# Designing a minibinder against YhcF

The target is YhcF, a GntR-family DNA-binding transcriptional regulator from Dysgonomonas.

Target sequence: MEFHKNKPIYLQIVDVISQKIVTKEWREETKIPTVKELAKELEVNHNTLMRSLELLQSEDVLMSKRGVGLFLTKDSYKNALDLMRRSFYENQVPEFFSTMNSLKITLGELIDLYKTNKRVSETSLI

Starting binder: SAEDERRLRELEAEGERLISRIMSASRQLKNAPDSDKREIRRLMDEIGQLLSRLFAAMEEYARISQ

Every structure and binding change described here is a computed prediction, and none has been measured.

## The faces toward the target's F97 and Y114

What does I22L, in the binder's first helix, do to binding? Predicted binding is about the same, so the starting design remains the running best. Leucine rests against the target's F97 just as isoleucine did, and this aromatic neighbor seems to accept either hydrophobic shape.

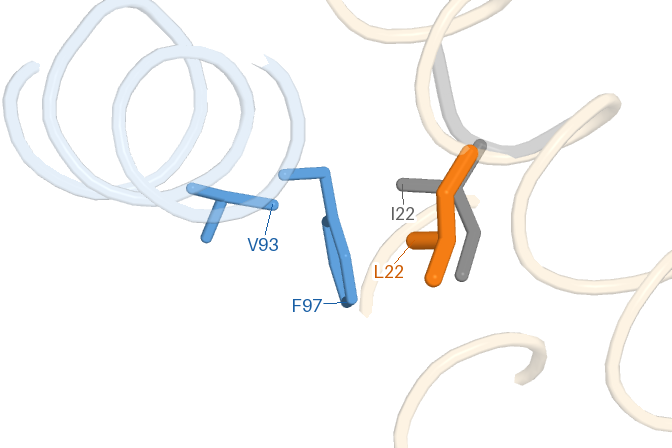
The binder's I22L beside the target's V93 and F97, with the old side chain gray, the new one orange and target residues blue. Dashes in these pictures mark polar contacts in a single prediction; the text follows the consensus of the predictions, so the two can differ.

How does M58I fare in the second helix? It brings a large predicted loss and is dropped. Methionine lies against the target's L110, I111 and Y114, whereas isoleucine misses L110. A shorter side chain that branches near the backbone probably cannot follow methionine's flexible path into this hydrophobic patch.

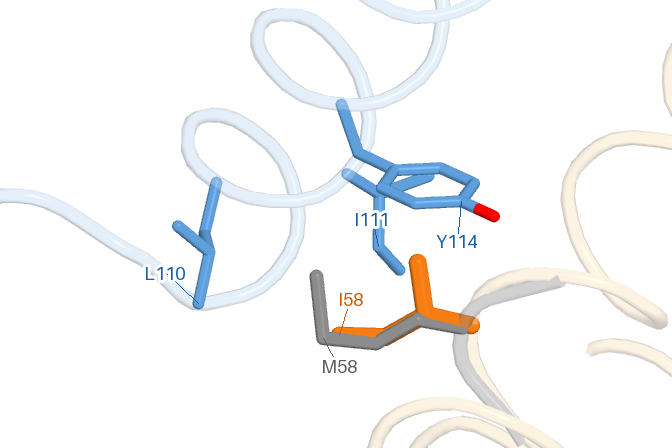
M58I with the target's L110, I111 and Y114.

## Around the target's Y89 and E90

What happens with L29F+G48Y+L54V+E59Q? This variant is predicted to bind far more weakly and is set aside. The binder shifts: its Y48 hydrogen-bonds to the backbone of the target's Y89, and new backbone bonds form at the target's L107 and G108. However, F29 retains only the target's E90, V54 leaves F97, and Q59 gives up the hydrogen bond to Y114 and the salt bridge to K118. The binder's S26 and D34 lose their polar links too. The new contacts apparently cannot repay all this, though no single substitution can be blamed.

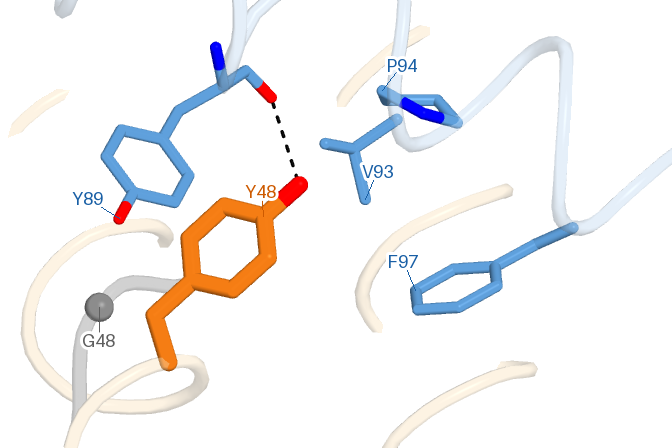
G48Y with the target's Y89, V93, P94 and F97, the old binder laid onto the new pose.

And what of G48A alone? Predicted binding hardly moves, and glycine stays. Alanine generally suits a helix better, but its methyl group only grazes the target's Y89, much as glycine did.

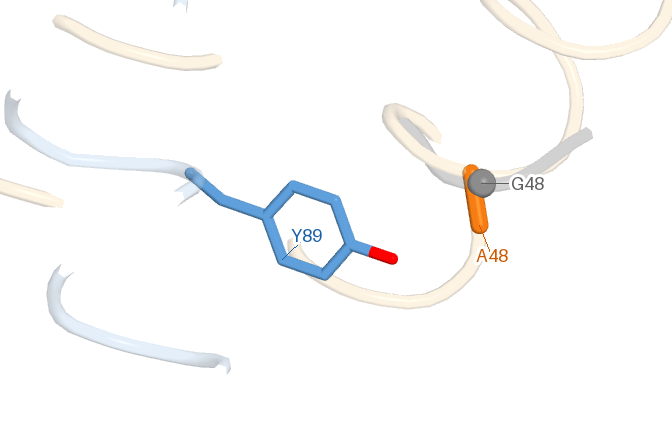
G48A next to the target's Y89.

Where does E12N+K37L+I40Y+L51F lead? To a large predicted loss, so it is discarded. No reliable binding pose emerges, leaving only the old contacts to reason from. The binder's K37 formed a salt bridge with the target's E59, which leucine cannot do, while I40 and L51 sat against the target's R86 and Y89. Lost charge pairing or added bulk could each contribute.

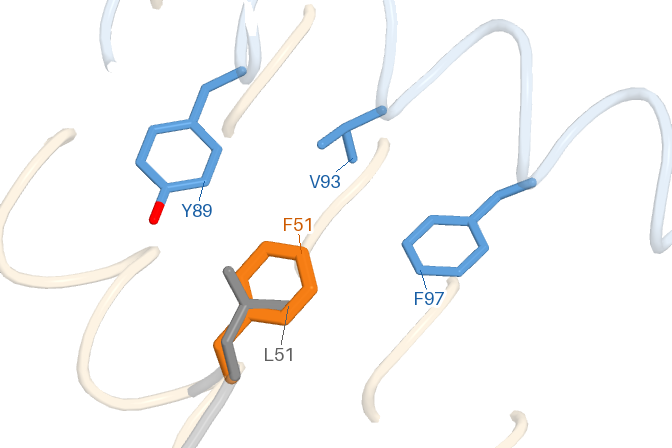
L51F with the target's Y89, V93 and F97.

How does the binder respond to E12P+I19D+L29Y+L51R? It is predicted to bind much more weakly, and the running best stands. The variant cannot be placed with confidence. Charges replace the binder's I19 and L51, which lay against the target's aromatic F97 and Y89, and burying a charge is costly. Proline may also disturb the first helix.

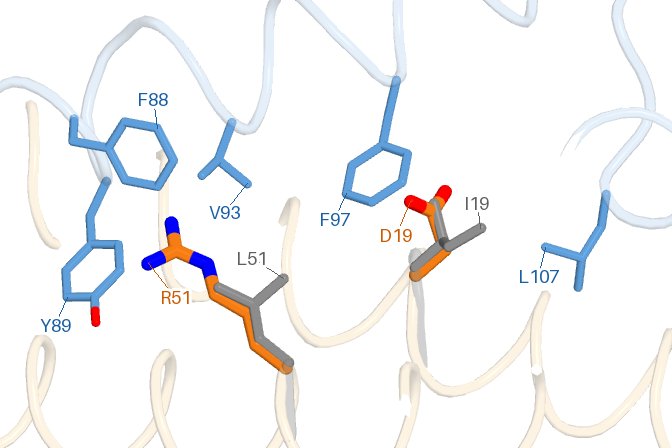
L51R and I19D with the target's F88, Y89, V93, F97 and L107, the variant laid onto the earlier pose.

What does K30F do in the first helix? It gives a predicted loss and is not kept. Lysine only brushed the target's E90 and N91, while phenylalanine settles against E90. Closer contact need not help: a positive charge plausibly suits this acidic, polar spot better than a nonpolar ring.

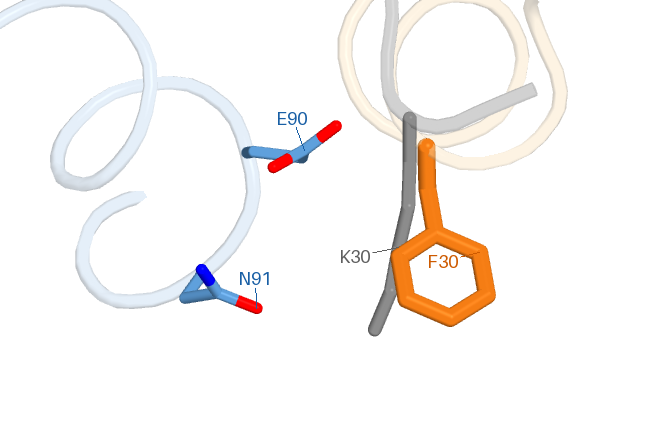
K30F beside the target's E90 and N91.

## Around the target's L107 and I111

What about Y61K, late in the second helix? The variant is predicted to bind more weakly, so tyrosine stays. Its ring covered the target's I111, whereas lysine just skims L107 and G108. Contact with the target's F97 also passes from the binder's M23 to its L51. Uncovering hydrophobic I111 is a likely cost.

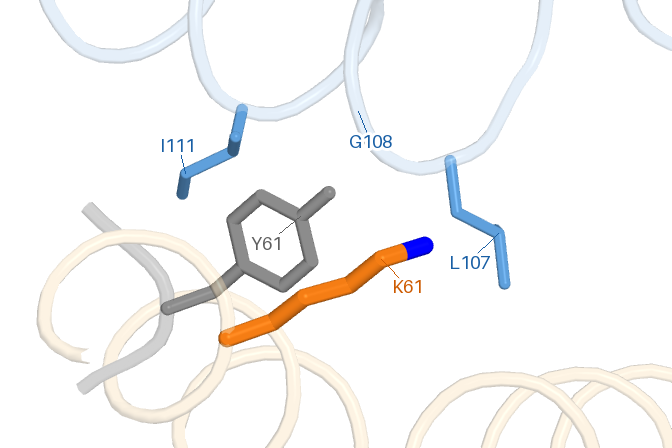
Y61K with the target's L107, G108 and I111.

How does G15I play out in the first helix? It is predicted to bind more tightly and becomes the running best. Glycine scarcely reached the target's L107, and isoleucine now nestles against it. The binder's F55 also meets the target's Y114, although I22 leaves F97. Filling a gap beside a leucine with hydrophobic bulk probably explains the gain, perhaps helped by removing a flexible glycine from the helix.

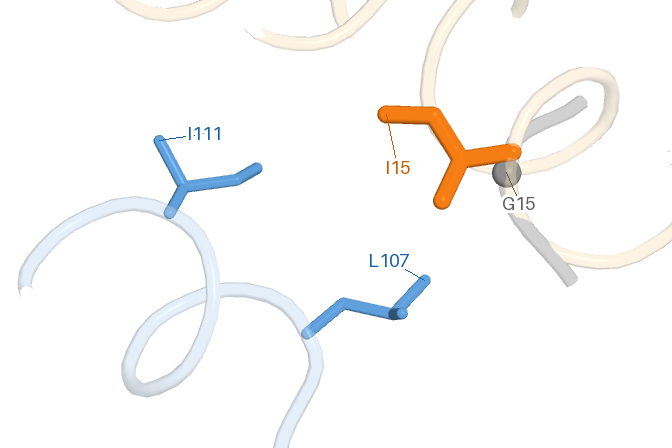
G15I with the target's L107 and I111.

With I15 in place, what does E12D+I47A+Y61W+S65A do? The result is a predicted loss, and none of it is carried forward. D12, A47 and W61 keep their predecessors' partners, the target's L107, Y89 and I111, while A65 loses a faint touch on K115. The binder's M44 also slips off Y89. Thinner coverage of that ring may matter, but the contacts do not single out a cause.

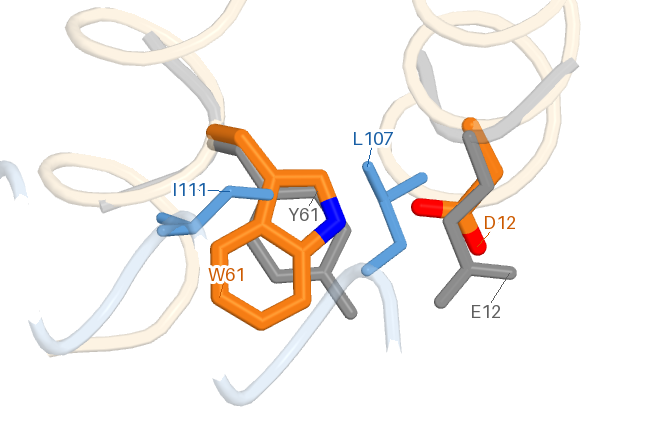
Y61W and E12D with the target's L107 and I111.

What comes of E16A+K30L+K37Y+M58V? Binding is predicted to be far weaker, and the variant is dropped. It has no dependable pose. The substitutions shorten the binder's E16 beside the target's L107, remove the charges near the target's E90 and E59, and put a short, branched residue at position 58. That last change echoes M58I, though it is not isolated here.

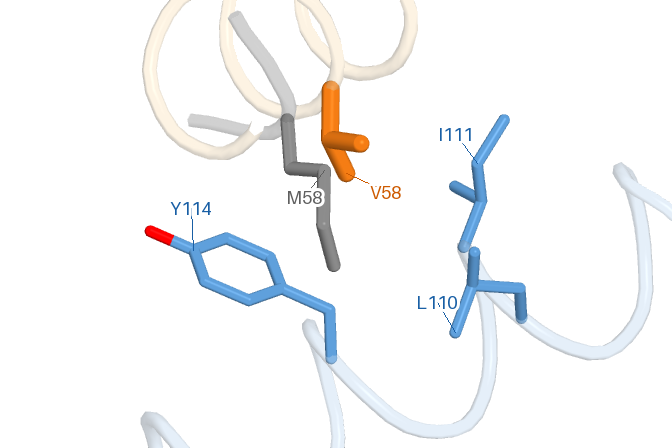
M58V with the target's L110, I111 and Y114.

## Along the target's R86 and Y89

How much does R17G+S26A+D34N+R53Q change things? Predicted binding is essentially level, and the running best is unchanged. The binder's A26 still touches the target's P94 but loses serine's hydrogen bond to the Y89 backbone. N34 trades a salt bridge with the target's R86 for a hydrogen bond, and binder positions 17 and 53 have no lasting contact before or after. Neither original polar link looks essential, perhaps because water competes for such interactions.

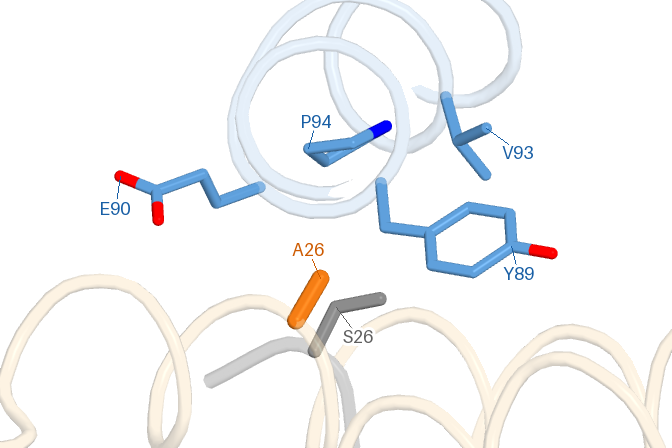
S26A with the target's Y89, E90, V93 and P94.

What does M44Y do in the second helix? It produces a large predicted loss, so methionine stays. That side chain lay along the target's R85, R86 and Y89, and with tyrosine no convincing pose is found. A flexible chain can probably fit among the arginine stems and the ring in a way that rigid tyrosine cannot.

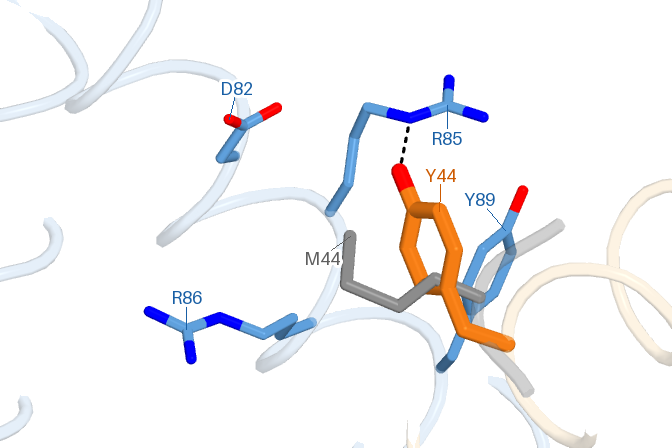
M44Y with the target's D82, R85, R86 and Y89.

How does E16H+I19L+L29E+I47V turn out? It is predicted to bind much more weakly and is left behind. The pose is too uncertain to read. The binder's L29 lay against the target's E90, so glutamate there could bring like charges together. The other substitutions reshape side chains that met the target's L107, F97 and Y89, and they may share responsibility.

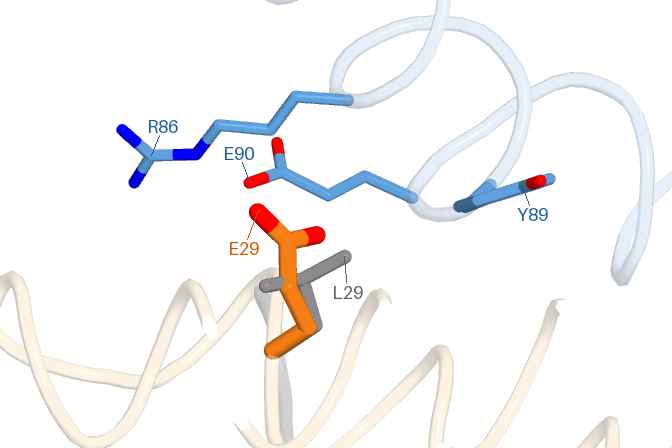
L29E with the target's R86, Y89 and E90, the variant laid onto the earlier pose.

## Across the target's hydrophobic surface, Y89 to Y114

What is the effect of I19A+M23K+M58W+Q66Y? A large predicted loss rules it out. Without a trustworthy pose, we can only infer why. Alanine shrinks a side chain that covered the target's F97, lysine brings charge toward P94 and F97, and tryptophan may crowd L110, I111 and Y114. The binder's Q66 had no regular partner to lose.

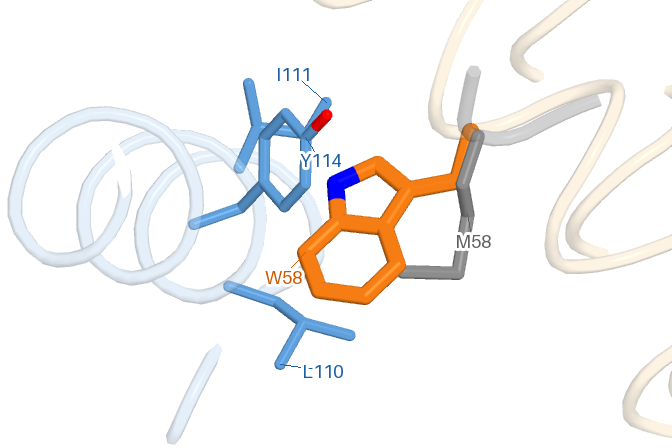
M58W with the target's L110, I111 and Y114.

What happens with E12I+L51F+Y61H+A62I? This variant is predicted to bind more tightly and takes over as the running best. I12 stays against the target's L107, now with a nonpolar side chain, and H61 keeps a ring on I111. F51 reaches the target's V93 as well as Y89, and I62 extends from K115 to I111 and Y114. The binder's I15 also gains the target's I111, and the binder's E59 lies closer against K118.

Broader hydrophobic coverage is a reasonable explanation, but the credit belongs to the group. L51F also appeared in an earlier variant with a large predicted loss, a reminder that a combination's result says little about each member.

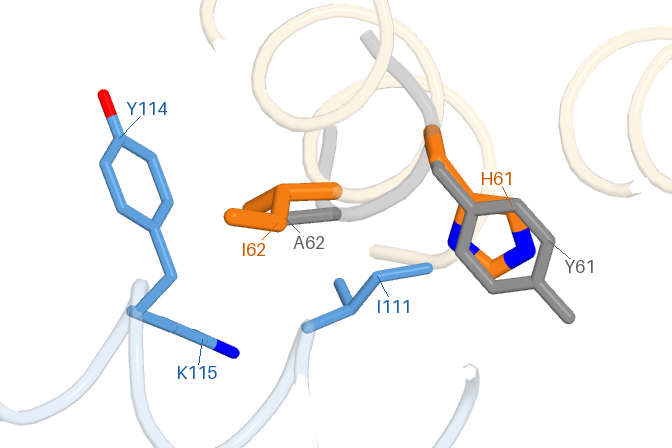
A62I and Y61H with the target's I111, Y114 and K115.

On this new background, what does G48P do? There is no appreciable predicted change, and glycine is retained. Proline presses against the target's Y89, which glycine hardly met. Any benefit may be offset by proline's poor fit in a helix, though the contacts cannot show that.

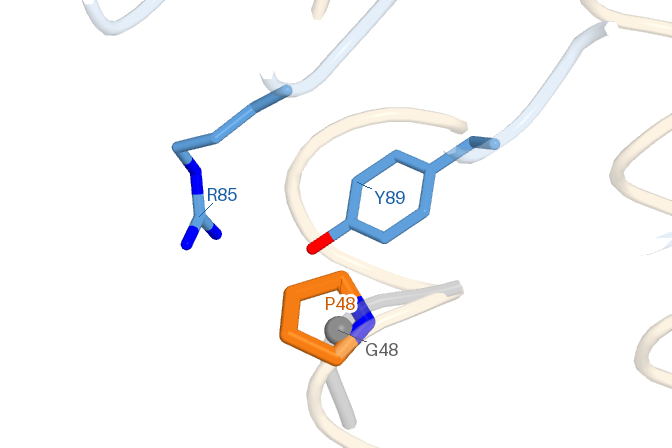
G48P beside the target's R85 and Y89.

Where does I15T+E16A+F51N+H61R leave the binder? It is predicted to bind far more weakly, so the running best holds. No clear pose forms. Smaller, polar residues replace I15, which covered the target's L107 and I111, and F51, which covered Y89 and V93. Alanine trims another contact with L107, and arginine replaces the ring on I111. Together these probably leave too little nonpolar surface to match the target's.

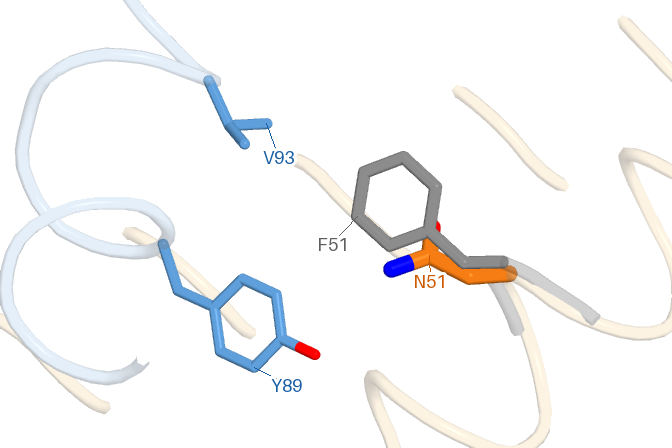
F51N with the target's Y89 and V93, the variant laid onto the earlier pose.

And how does M23V+F51M+M58W+H61Y fare? The prediction is a large loss, and it is not adopted. Its placement is unreliable. Valine shortens the reach toward the target's P94 and F97, methionine replaces the ring on Y89 and V93, and tryptophan may be too bulky for L110 and Y114. Tyrosine served at binder position 61 in earlier designs, making it a less likely suspect.

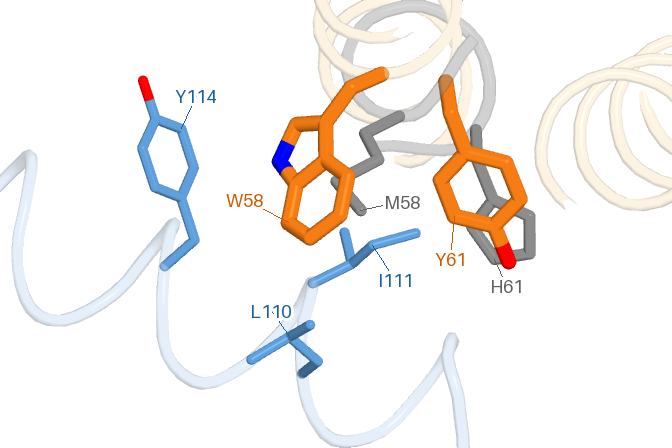
M58W and H61Y with the target's L110, I111 and Y114.

## The whole interface

The best design overall carries E12I+G15I+L51F+Y61H+A62I. It has a confidently modelled interface and is predicted to bind far more tightly than the starting binder.

Final binder: SAEDERRLRELIAEIERLISRIMSASRQLKNAPDSDKREIRRLMDEIGQLFSRLFAAMEEHIRISQ

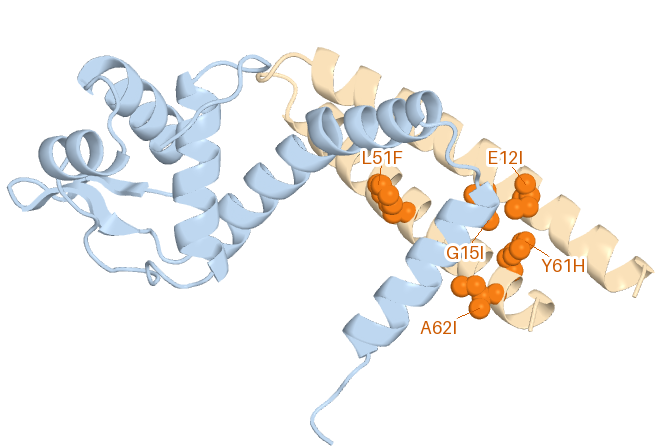
The final complex, with the target pale blue, the binder pale orange and side chains that differ from the start as orange spheres.

The predictions favor broad, well-fitted hydrophobic coverage of this target. On the binder's first helix, I12 and I15 cover the target's L107, with the clearest evidence at position 15, while I19 and M23 cover F97. On the second, F51 meets the target's Y89 and V93, a ring at position 61 covers I111, and I62 spans I111, Y114 and K115. Flexible methionine is favored at binder positions 44 and 58, where M44Y and M58I each brought a large predicted loss alone.

Around this core, the predictions favor keeping the binder's K30 near the target's E90. The salt bridges from binder K37 to target E59 and from binder E59 to target K118 also persist, though neither was tested alone. Binder positions 22, 26, 34 and 48 tolerate some change with little predicted effect. What the predictions disfavor is rigid bulk or branching in place of those two methionines, lysine at position 61 and, on the evidence of combined substitutions, charged or small polar side chains facing the target's Y89 and F97.